The target was an ABM domain-containing protein from bacteria.

Target sequence: MTVFTKTPDQTFFDKHPYAQTPEPPYYAVIFSNQNSGLDPDDYGVTATAMEELAATQDGYLGIESTRNSEGYAITVSYWRDLDAIKNWKQNVDHTVARNKGRDTWYQSYYLRVAKVEKAYCFEQD

Starting minibinder sequence: NEFRLVKREGNMELWMRQDDDGNWIVLVITTRDGEPEIHRFEFPEKKVPDERSARIAAEFVFDALQ

Modelled complex:
């Protein structure tokens, strides 16, 4: 049996929660974070608002996120180019400064920027 | 439902309503030289289940656009 590289279509995206990114290349911002434990319900809502804000930015291509029961999360946002990421980071920094009462949301985080060179999908029959 | 003014600060206004599916629609309106600039956000009921949560999300994007 041979598994070939496939490009996803809309039917595939309709069935799955994956970001509907275009054909590579593009960029990914990988944001691994541990929440501080302060106001956990409010943190979840604020994360949702941040995702909606990201979706308004020029160069935004999608976002995927998951969080475990211990407050550890990985969020991956996808961007057309490095300038789009730079502009988004500036917006985030501005927003955090304005939300000083919420600037302790994270115990720790680790952010990495990567270029996506190839993508393919698979689905079991 | 009708939009309700939630907050006014300087040249910016925050308006909210809930649609028939329970989703929250938020408008941030900034007026410059008499011209309104409108930013619209939609928060799904599944992730933002009540008015308190919707207000937190709305204020977040309001602050982000200042």
């Amino acid at each position: 049996m041979t598994v070939f590289t496939k490009t996803p279509d809309q039917t595939f995206f309709d069935k799955h929660p994956y970001a509907q990114t275009p054909e590579p290349p593009y960029y990914a911002v990988i944001f691994s974070n541990q929440n501080s434990g302060l106001d956990p319900d409010d943190y979840g809502v604020t994360a949702t608002a941040m995702e909606e804000l990201a979706a308004t930015q020029d160069g935004y291509l999608g976002i995927e996120s998951t969080r475990n029961s211990e407050g550890y999360a990985i969020t991956v946002s996808y961007w057309r180019d490095l300038d789009a990421i730079k502009n988004w980071k500036q917006n985030v920094d501005h927003t955090v400064a304005r939300n000083k009462g919420r600037d302790t949301w994270y115990q720790s985080y680790y952010l990495r920027v990567a270029k996506v060179e190839k993508a393919y999908c698979f689905e079991q029959d | 439902n009708e939009f309700r003014l939630v907050k006014r600060e300087g040249n910016m206004e925050l308006w909210m309503r809930q649609d028939d599916d329970g989703n929250w629609i938020v408008l941030v309106i900034t007026t410059r030289d008499g011209e309104p600039e409108i930013h619209r956000f939609e928060f799904p009921e599944k992730k933002v289940p009540d008015e308190r949560s919707a207000r937190i999300a709305a204020e977040f994007v309001f602050d982000a656009l200042q």

All structures and binding effects here were computed predictions, and experiments might show something different.

Trial 1 changed binder Phe41 to Lys. What this did to predicted binding, relative to the starting design, was reduce it sharply. From the fourth strand, the phenylalanine had rested against target Glu52, Leu53 and Thr56; with lysine, the binder could not be placed reliably. A charged side chain probably suited the surface around target Leu53 poorly, despite the nearby glutamate. The starting design remained the baseline.

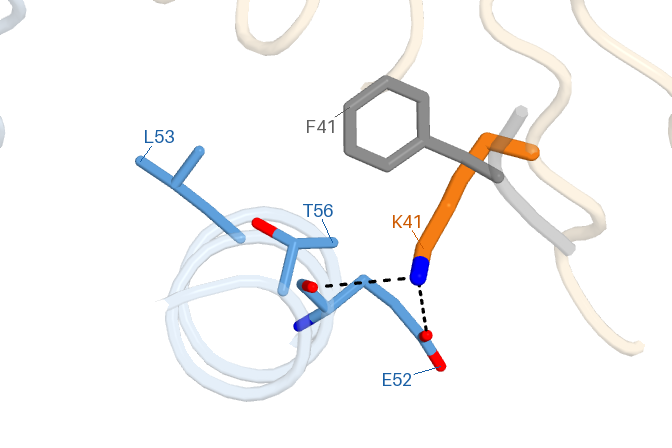
Binder Phe41 to Lys beside target Glu52, Leu53 and Thr56, with the old side chain gray, the new one orange and target residues blue. Here and below, any dashes link polar atoms that lie close in one sampled model; the description keeps to bonds found in a majority of the models.

As for trial 2, Phe43 to Val, the binder ended up with much weaker predicted binding. This ring, on the same strand, had covered target Ala49 and Glu52, and no dependable complex emerged without it. Valine was also hydrophobic, but likely too short to reach that surface. The change was dropped.

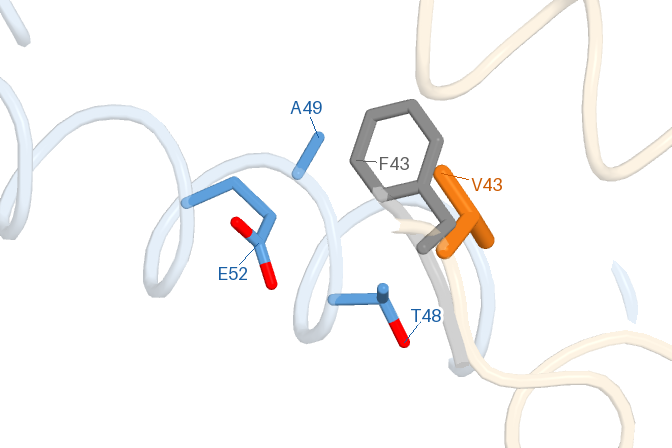
Binder Phe43 to Val, with target Thr48, Ala49 and Glu52.

Annotation for trial 3: Ala64 to Met made the binder bind far better in the prediction. On the binder helix, alanine had reached only target Leu53 and Thr95. Methionine kept both, added target Trp88, Asn91 and Val92, and made a backbone hydrogen bond to target His94. Its long, flexible side chain appeared to fill a largely hydrophobic pocket. Binder Ile56, Glu59 and Phe60 also picked up target Leu38, Trp105 and Tyr106, respectively, while binder Ser53 left target Val45. This became the baseline.

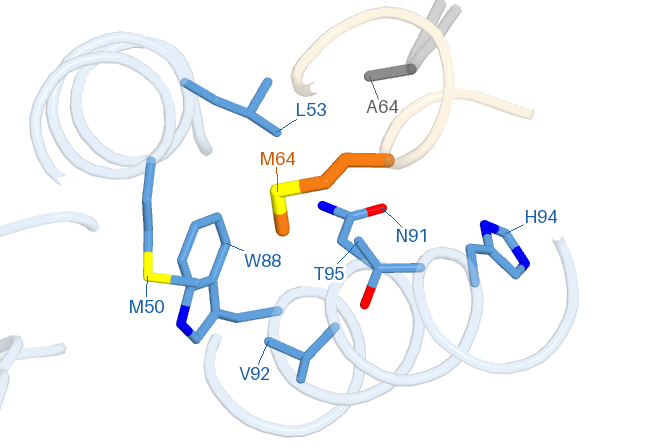
Binder Ala64 to Met among target Leu53, Trp88, Asn91, Val92, His94 and Thr95.

Trial 4 combined Ile56 to Phe and Met64 to Tyr on the binder helix. Their effect on modelled binding was a large reduction from the baseline. Isoleucine had touched target Leu38, Asp42, Val45 and Trp105, whereas phenylalanine kept only Asp42. Tyrosine formed hydrogen bonds to target Gln57 and Asn91 but lost Val92 and the backbone bond to His94. Either rigid ring could have fitted poorly, and neither was kept.

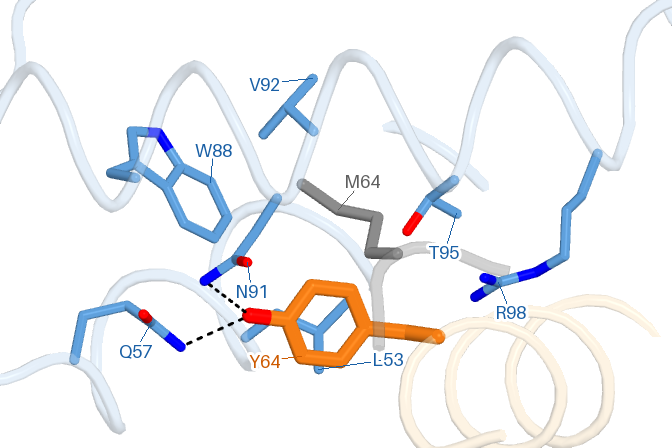
Binder Met64 to Tyr, with target Leu53, Gln57, Trp88, Asn91, Val92 and Thr95.

With Thr30 to Val and Asp33 to Asn in trial 5, the binder ended up with better predicted binding. Neither position, one on the third strand and one in a loop, held a lasting target contact before or after, although binder Met64 gained target Met50. Valine's preference for strands or the removal of a negative charge might have helped indirectly. Both changes entered the baseline, with their contributions unresolved.

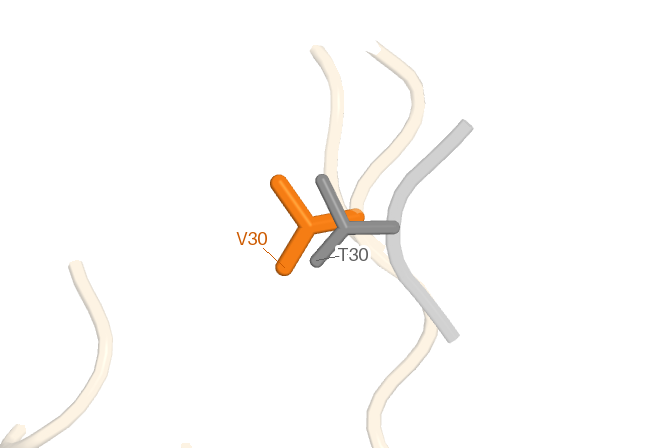
Binder Thr30 to Val, with no target residue close enough to draw.

Annotation for trial 6: Glu42 to Val with Met64 to Ala made the binder's predicted binding far worse. Binder position 42, on the fourth strand, only grazed target Glu52 in either form. Alanine retained target Leu53 and Thr95 but gave up the rest of the methionine pocket, the likelier cause of the decline. New hydrogen bonds from binder Asp63 and Gln66 to target Asn99 and Arg98 apparently did not compensate. The baseline stood.

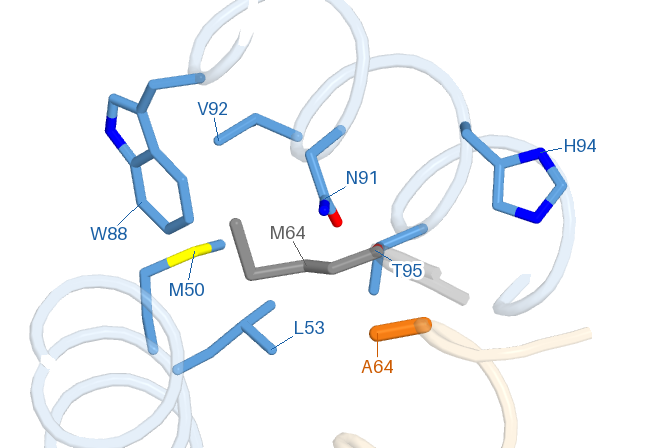
Binder Met64 to Ala, with target Met50, Leu53, Trp88, Val92 and Thr95.

Trial 7 changed binder Ser53 to Lys, and what it did to computed binding was essentially nothing. This helix serine had only brushed target Asp42 and Val45. Lysine made a salt bridge with target Asp42, lay against Val45 and hydrogen-bonded to the backbone of Asp41. The cost of desolvating and ordering a flexible, charged side chain may have cancelled those gains. Serine was retained.

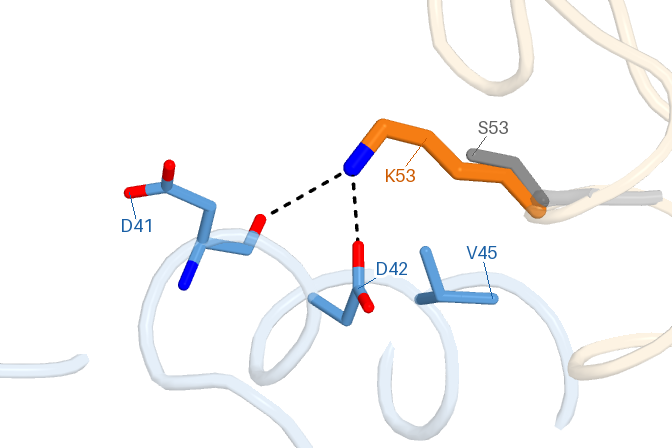
Binder Ser53 to Lys near target Asp41, Asp42 and Val45.

As for trial 8, Gln18 to Arg and Phe41 to Leu, the binder came out binding better in the model. Binder position 18, on the second strand, had no persistent target contact either way. In the baseline, binder Phe41 had engaged only target Leu53; leucine engaged Glu52 as well. Binder Val61 also gained target Leu53, while binder Met64 lost target Met50. A smaller hydrophobic residue may have let strand and helix settle together against the target, though an arginine contribution could not be excluded. Both changes were carried forward.

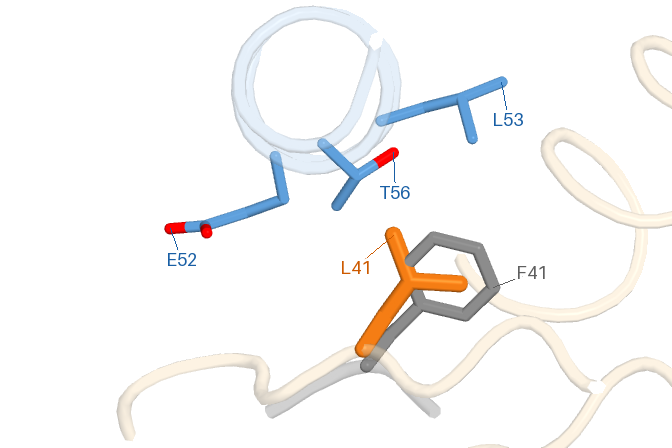
Binder Phe41 to Leu beside target Glu52, Leu53 and Thr56.

Note on trial 9: Ala57 to Val plus Met64 to Gln left the binder with far weaker expected binding. Binder Ala57 had sat at the edge of contact with target Val45 and Ala49, and Met64 had occupied its pocket. The variant had no trustworthy bound arrangement. Valine may have crowded the helix face, or glutamine's polar amide may have been costly to bury. The pair was discarded.

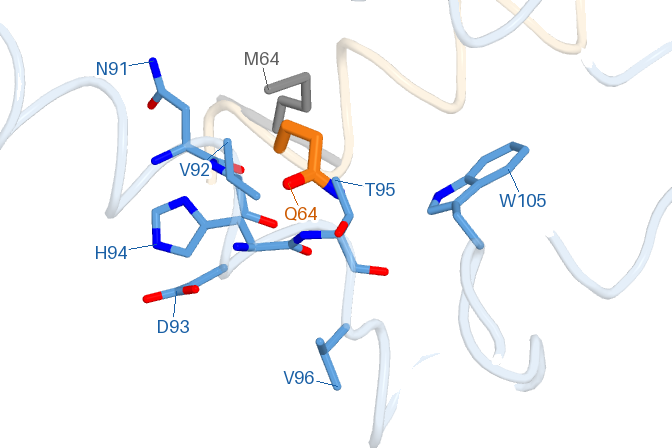
Binder Met64 to Gln, overlaid on the earlier design's pose, near target Asn91, Val92, His94, Thr95 and Trp105.

Trial 10 changed binder Leu41 to Tyr and Ile56 to Tyr. The effect on predicted binding was a steep fall. Leucine had met target Glu52 and Leu53, and isoleucine the patch around target Leu38 and Val45, but the variant's placement was too uncertain to assign contacts. Large rings with polar tips may have been hard to accommodate at either site. The baseline was unchanged.

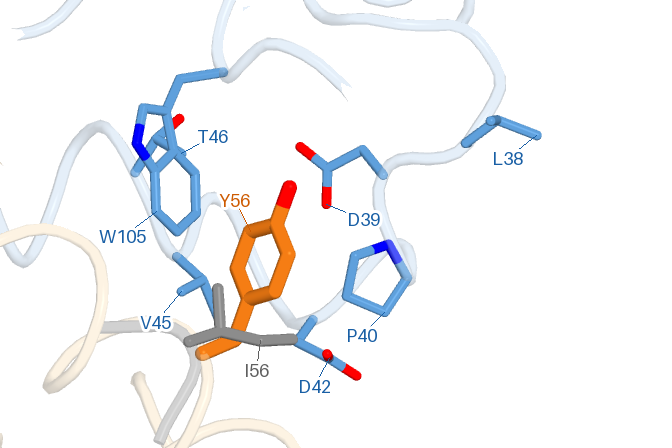
Binder Ile56 to Tyr, with target Leu38, Asp42, Val45 and Trp105.

After Ile38 to Thr and Glu42 to Val in trial 11, the binder was predicted to bind about as well as before. Both lay on its fourth strand, where position 38 had no stable target contact and position 42 still only skimmed target Glu52. A salt bridge appeared between binder Lys47 and target Glu51 without evident benefit. These peripheral changes seemed tolerated, but were not adopted.

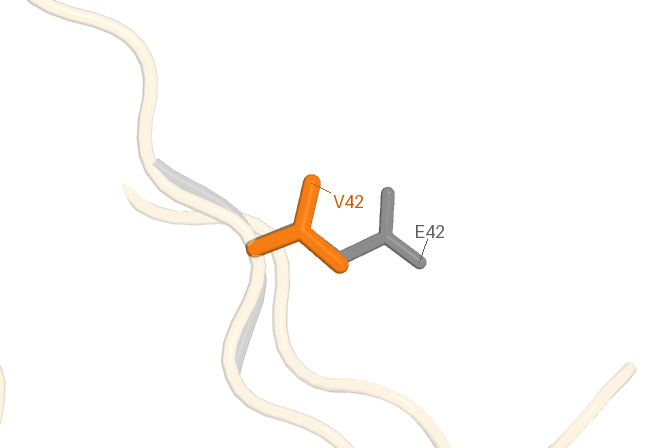
Binder Glu42 to Val, with no target residue near enough to show.

Annotation for trial 12: Glu42 to Lys and Leu65 to Met made the binder far worse in modelled binding. Binder position 42 remained marginal to target Glu52, and methionine at the end of the helix touched target Leu53 as leucine had. Binder Lys47 again gained its salt bridge to target Glu51. The contacts did not explain the loss, and both changes were dropped.

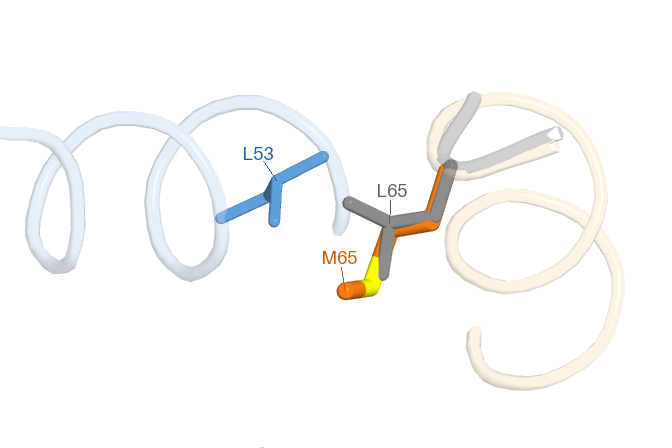
Binder Leu65 to Met beside target Leu53.

Trial 13 paired binder Glu37 to Leu with Met64 to Ala. What the pair did to predicted binding was lower it greatly. Position 37, on the fourth strand, had no regular target partner in either form. Alanine kept only target Thr95, and binder Leu41, Ile56 and Glu59 lost target Leu53, Leu38 and Trp105, respectively. Emptying the pocket plausibly loosened the wider interface, although that change was not isolated here. The baseline held.

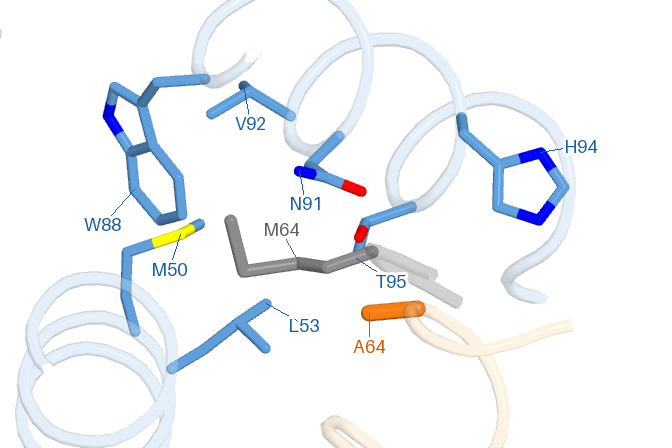
Binder Met64 to Ala among target Leu53, Trp88, Asn91, Val92 and Thr95.

As for trial 14, Arg52 to Lys and Asp63 to Leu, the binder ended up with much poorer computed binding. Early in the helix, arginine had formed a salt bridge with target Asp42 that the shorter lysine did not keep. Aspartate had rested on target Trp105 and hydrogen-bonded to it, whereas leucine met target Thr95 and Arg98. Binder Glu59 and Phe60 also lost target Trp105 and Tyr106. Either missing polar interaction could have mattered, and neither change was kept.

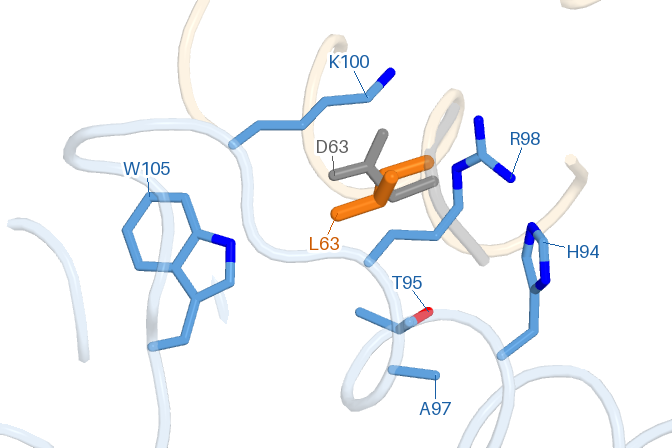
Binder Asp63 to Leu near target His94, Thr95, Arg98 and Trp105.

Note on trial 15: Glu42 to Val and Met64 to Ala, repeated on the newer baseline, made the binder's predicted binding far weaker. Valine hardly met target Glu52, and alanine only skirted target Leu53, Asn91, His94 and Thr95. Binder Ile56 also lost target Leu38 and Asp42. Since Glu42 to Val had been tolerated in trial 11, the missing methionine was the probable cause. The variant was set aside.

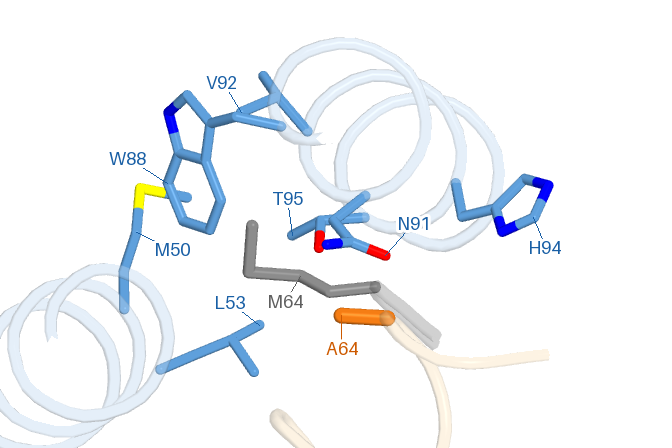
Binder Met64 to Ala, with target Leu53, Trp88, Asn91, His94 and Thr95.

Trial 16 changed binder Glu42 to Tyr and Val61 to Tyr. Relative to the baseline, this cut expected binding severely. The glutamate had been peripheral, but the helix valine had fitted against target Ala49 and Leu53. No reliable complex was obtained, so crowding by tyrosine at position 61 was only a plausible explanation. Both original residues stayed.

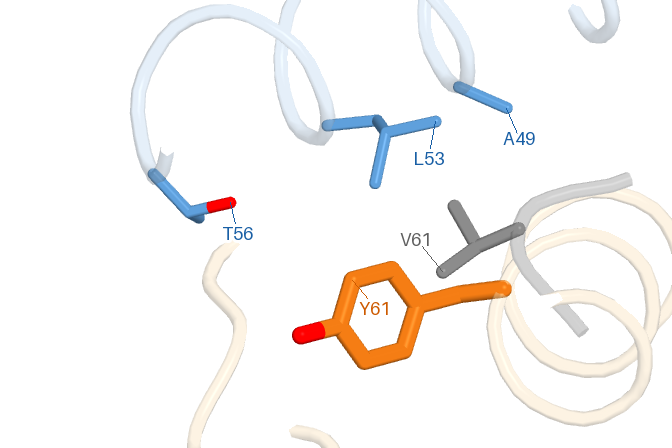
Binder Val61 to Tyr beside target Ala49, Leu53 and Thr56.

With Val61 to Met and Met64 to Tyr in trial 17, the binder ended up binding far worse in the prediction. Methionine at 61 lost target Ala49 and scarcely reached Leu53. Tyrosine again traded target Val92 and the His94 bond for hydrogen bonds to Gln57 and Asn91. As in trial 4, binder contacts with target Leu38, Trp105 and Tyr106 were lost, suggesting that the ring shifted the helix, though it was never tested alone. The baseline was retained.

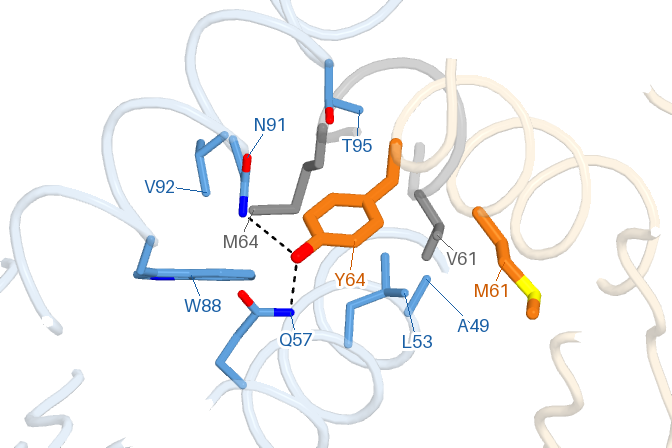
Binder Met64 to Tyr and Val61 to Met, with target Ala49, Leu53, Gln57, Trp88 and Asn91.

Annotation for trial 18: Leu41 to Phe and Asp63 to Glu made the binder much weaker in modelled binding. Phenylalanine added target Thr56 to leucine's contacts. The longer glutamate still touched target Trp105 but exchanged that hydrogen bond for a backbone one to target Arg98. Binder Phe60 lost target Thr95, binder Val61 lost target Leu53, and binder Met64 lost its bond to target His94. Extra size at either site may have disturbed neighboring packing, and the pair was rejected.

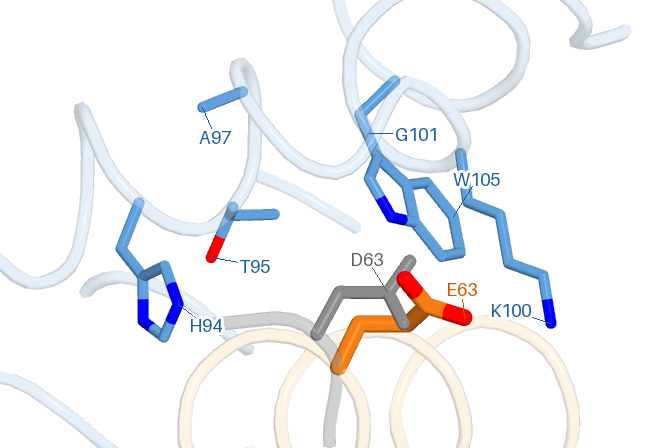
Binder Asp63 to Glu near target His94, Thr95 and Trp105.

The best design was the baseline set in trial 8, carrying Gln18 to Arg, Thr30 to Val, Asp33 to Asn, Phe41 to Leu and Ala64 to Met. It was predicted to bind far better than the start, with a confidently modelled interface.

Final sequence: NEFRLVKREGNMELWMRRDDDGNWIVLVIVTRNGEPEIHRLEFPEKKVPDERSARIAAEFVFDMLQ

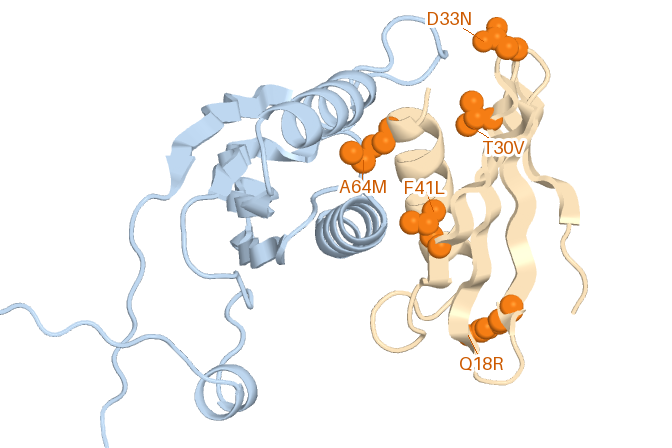
The final complex, with the target pale blue, the binder pale orange and side chains that differ from the start as orange spheres.

The predictions most clearly favored a long, flexible, hydrophobic residue at binder position 64, where methionine reached target Leu53, Trp88, Asn91, Val92 and Thr95. Along the binder helix, Ile56 and Val61 supplied compact branched side chains, Leu65 met target Leu53, and the Phe60 ring, never varied, spanned target Ala49, Met50, Trp105 and Tyr106. On the binder's fourth strand, the favored design had a moderately sized hydrophobic residue at 41 and an aromatic one at 43. Its polar anchors included binder Arg52 with target Asp42 and binder Asp63 with target Trp105.

The predictions disfavored lysine at binder position 41, valine at 43 and alanine at 64. On the less certain evidence of paired changes, they also disfavored glutamine or tyrosine at 64, larger residues at 56 and 61, and replacing Arg52 or Asp63. Added hydrogen bonds and salt bridges were not enough to improve predicted binding, which appeared to depend more on a close hydrophobic fit.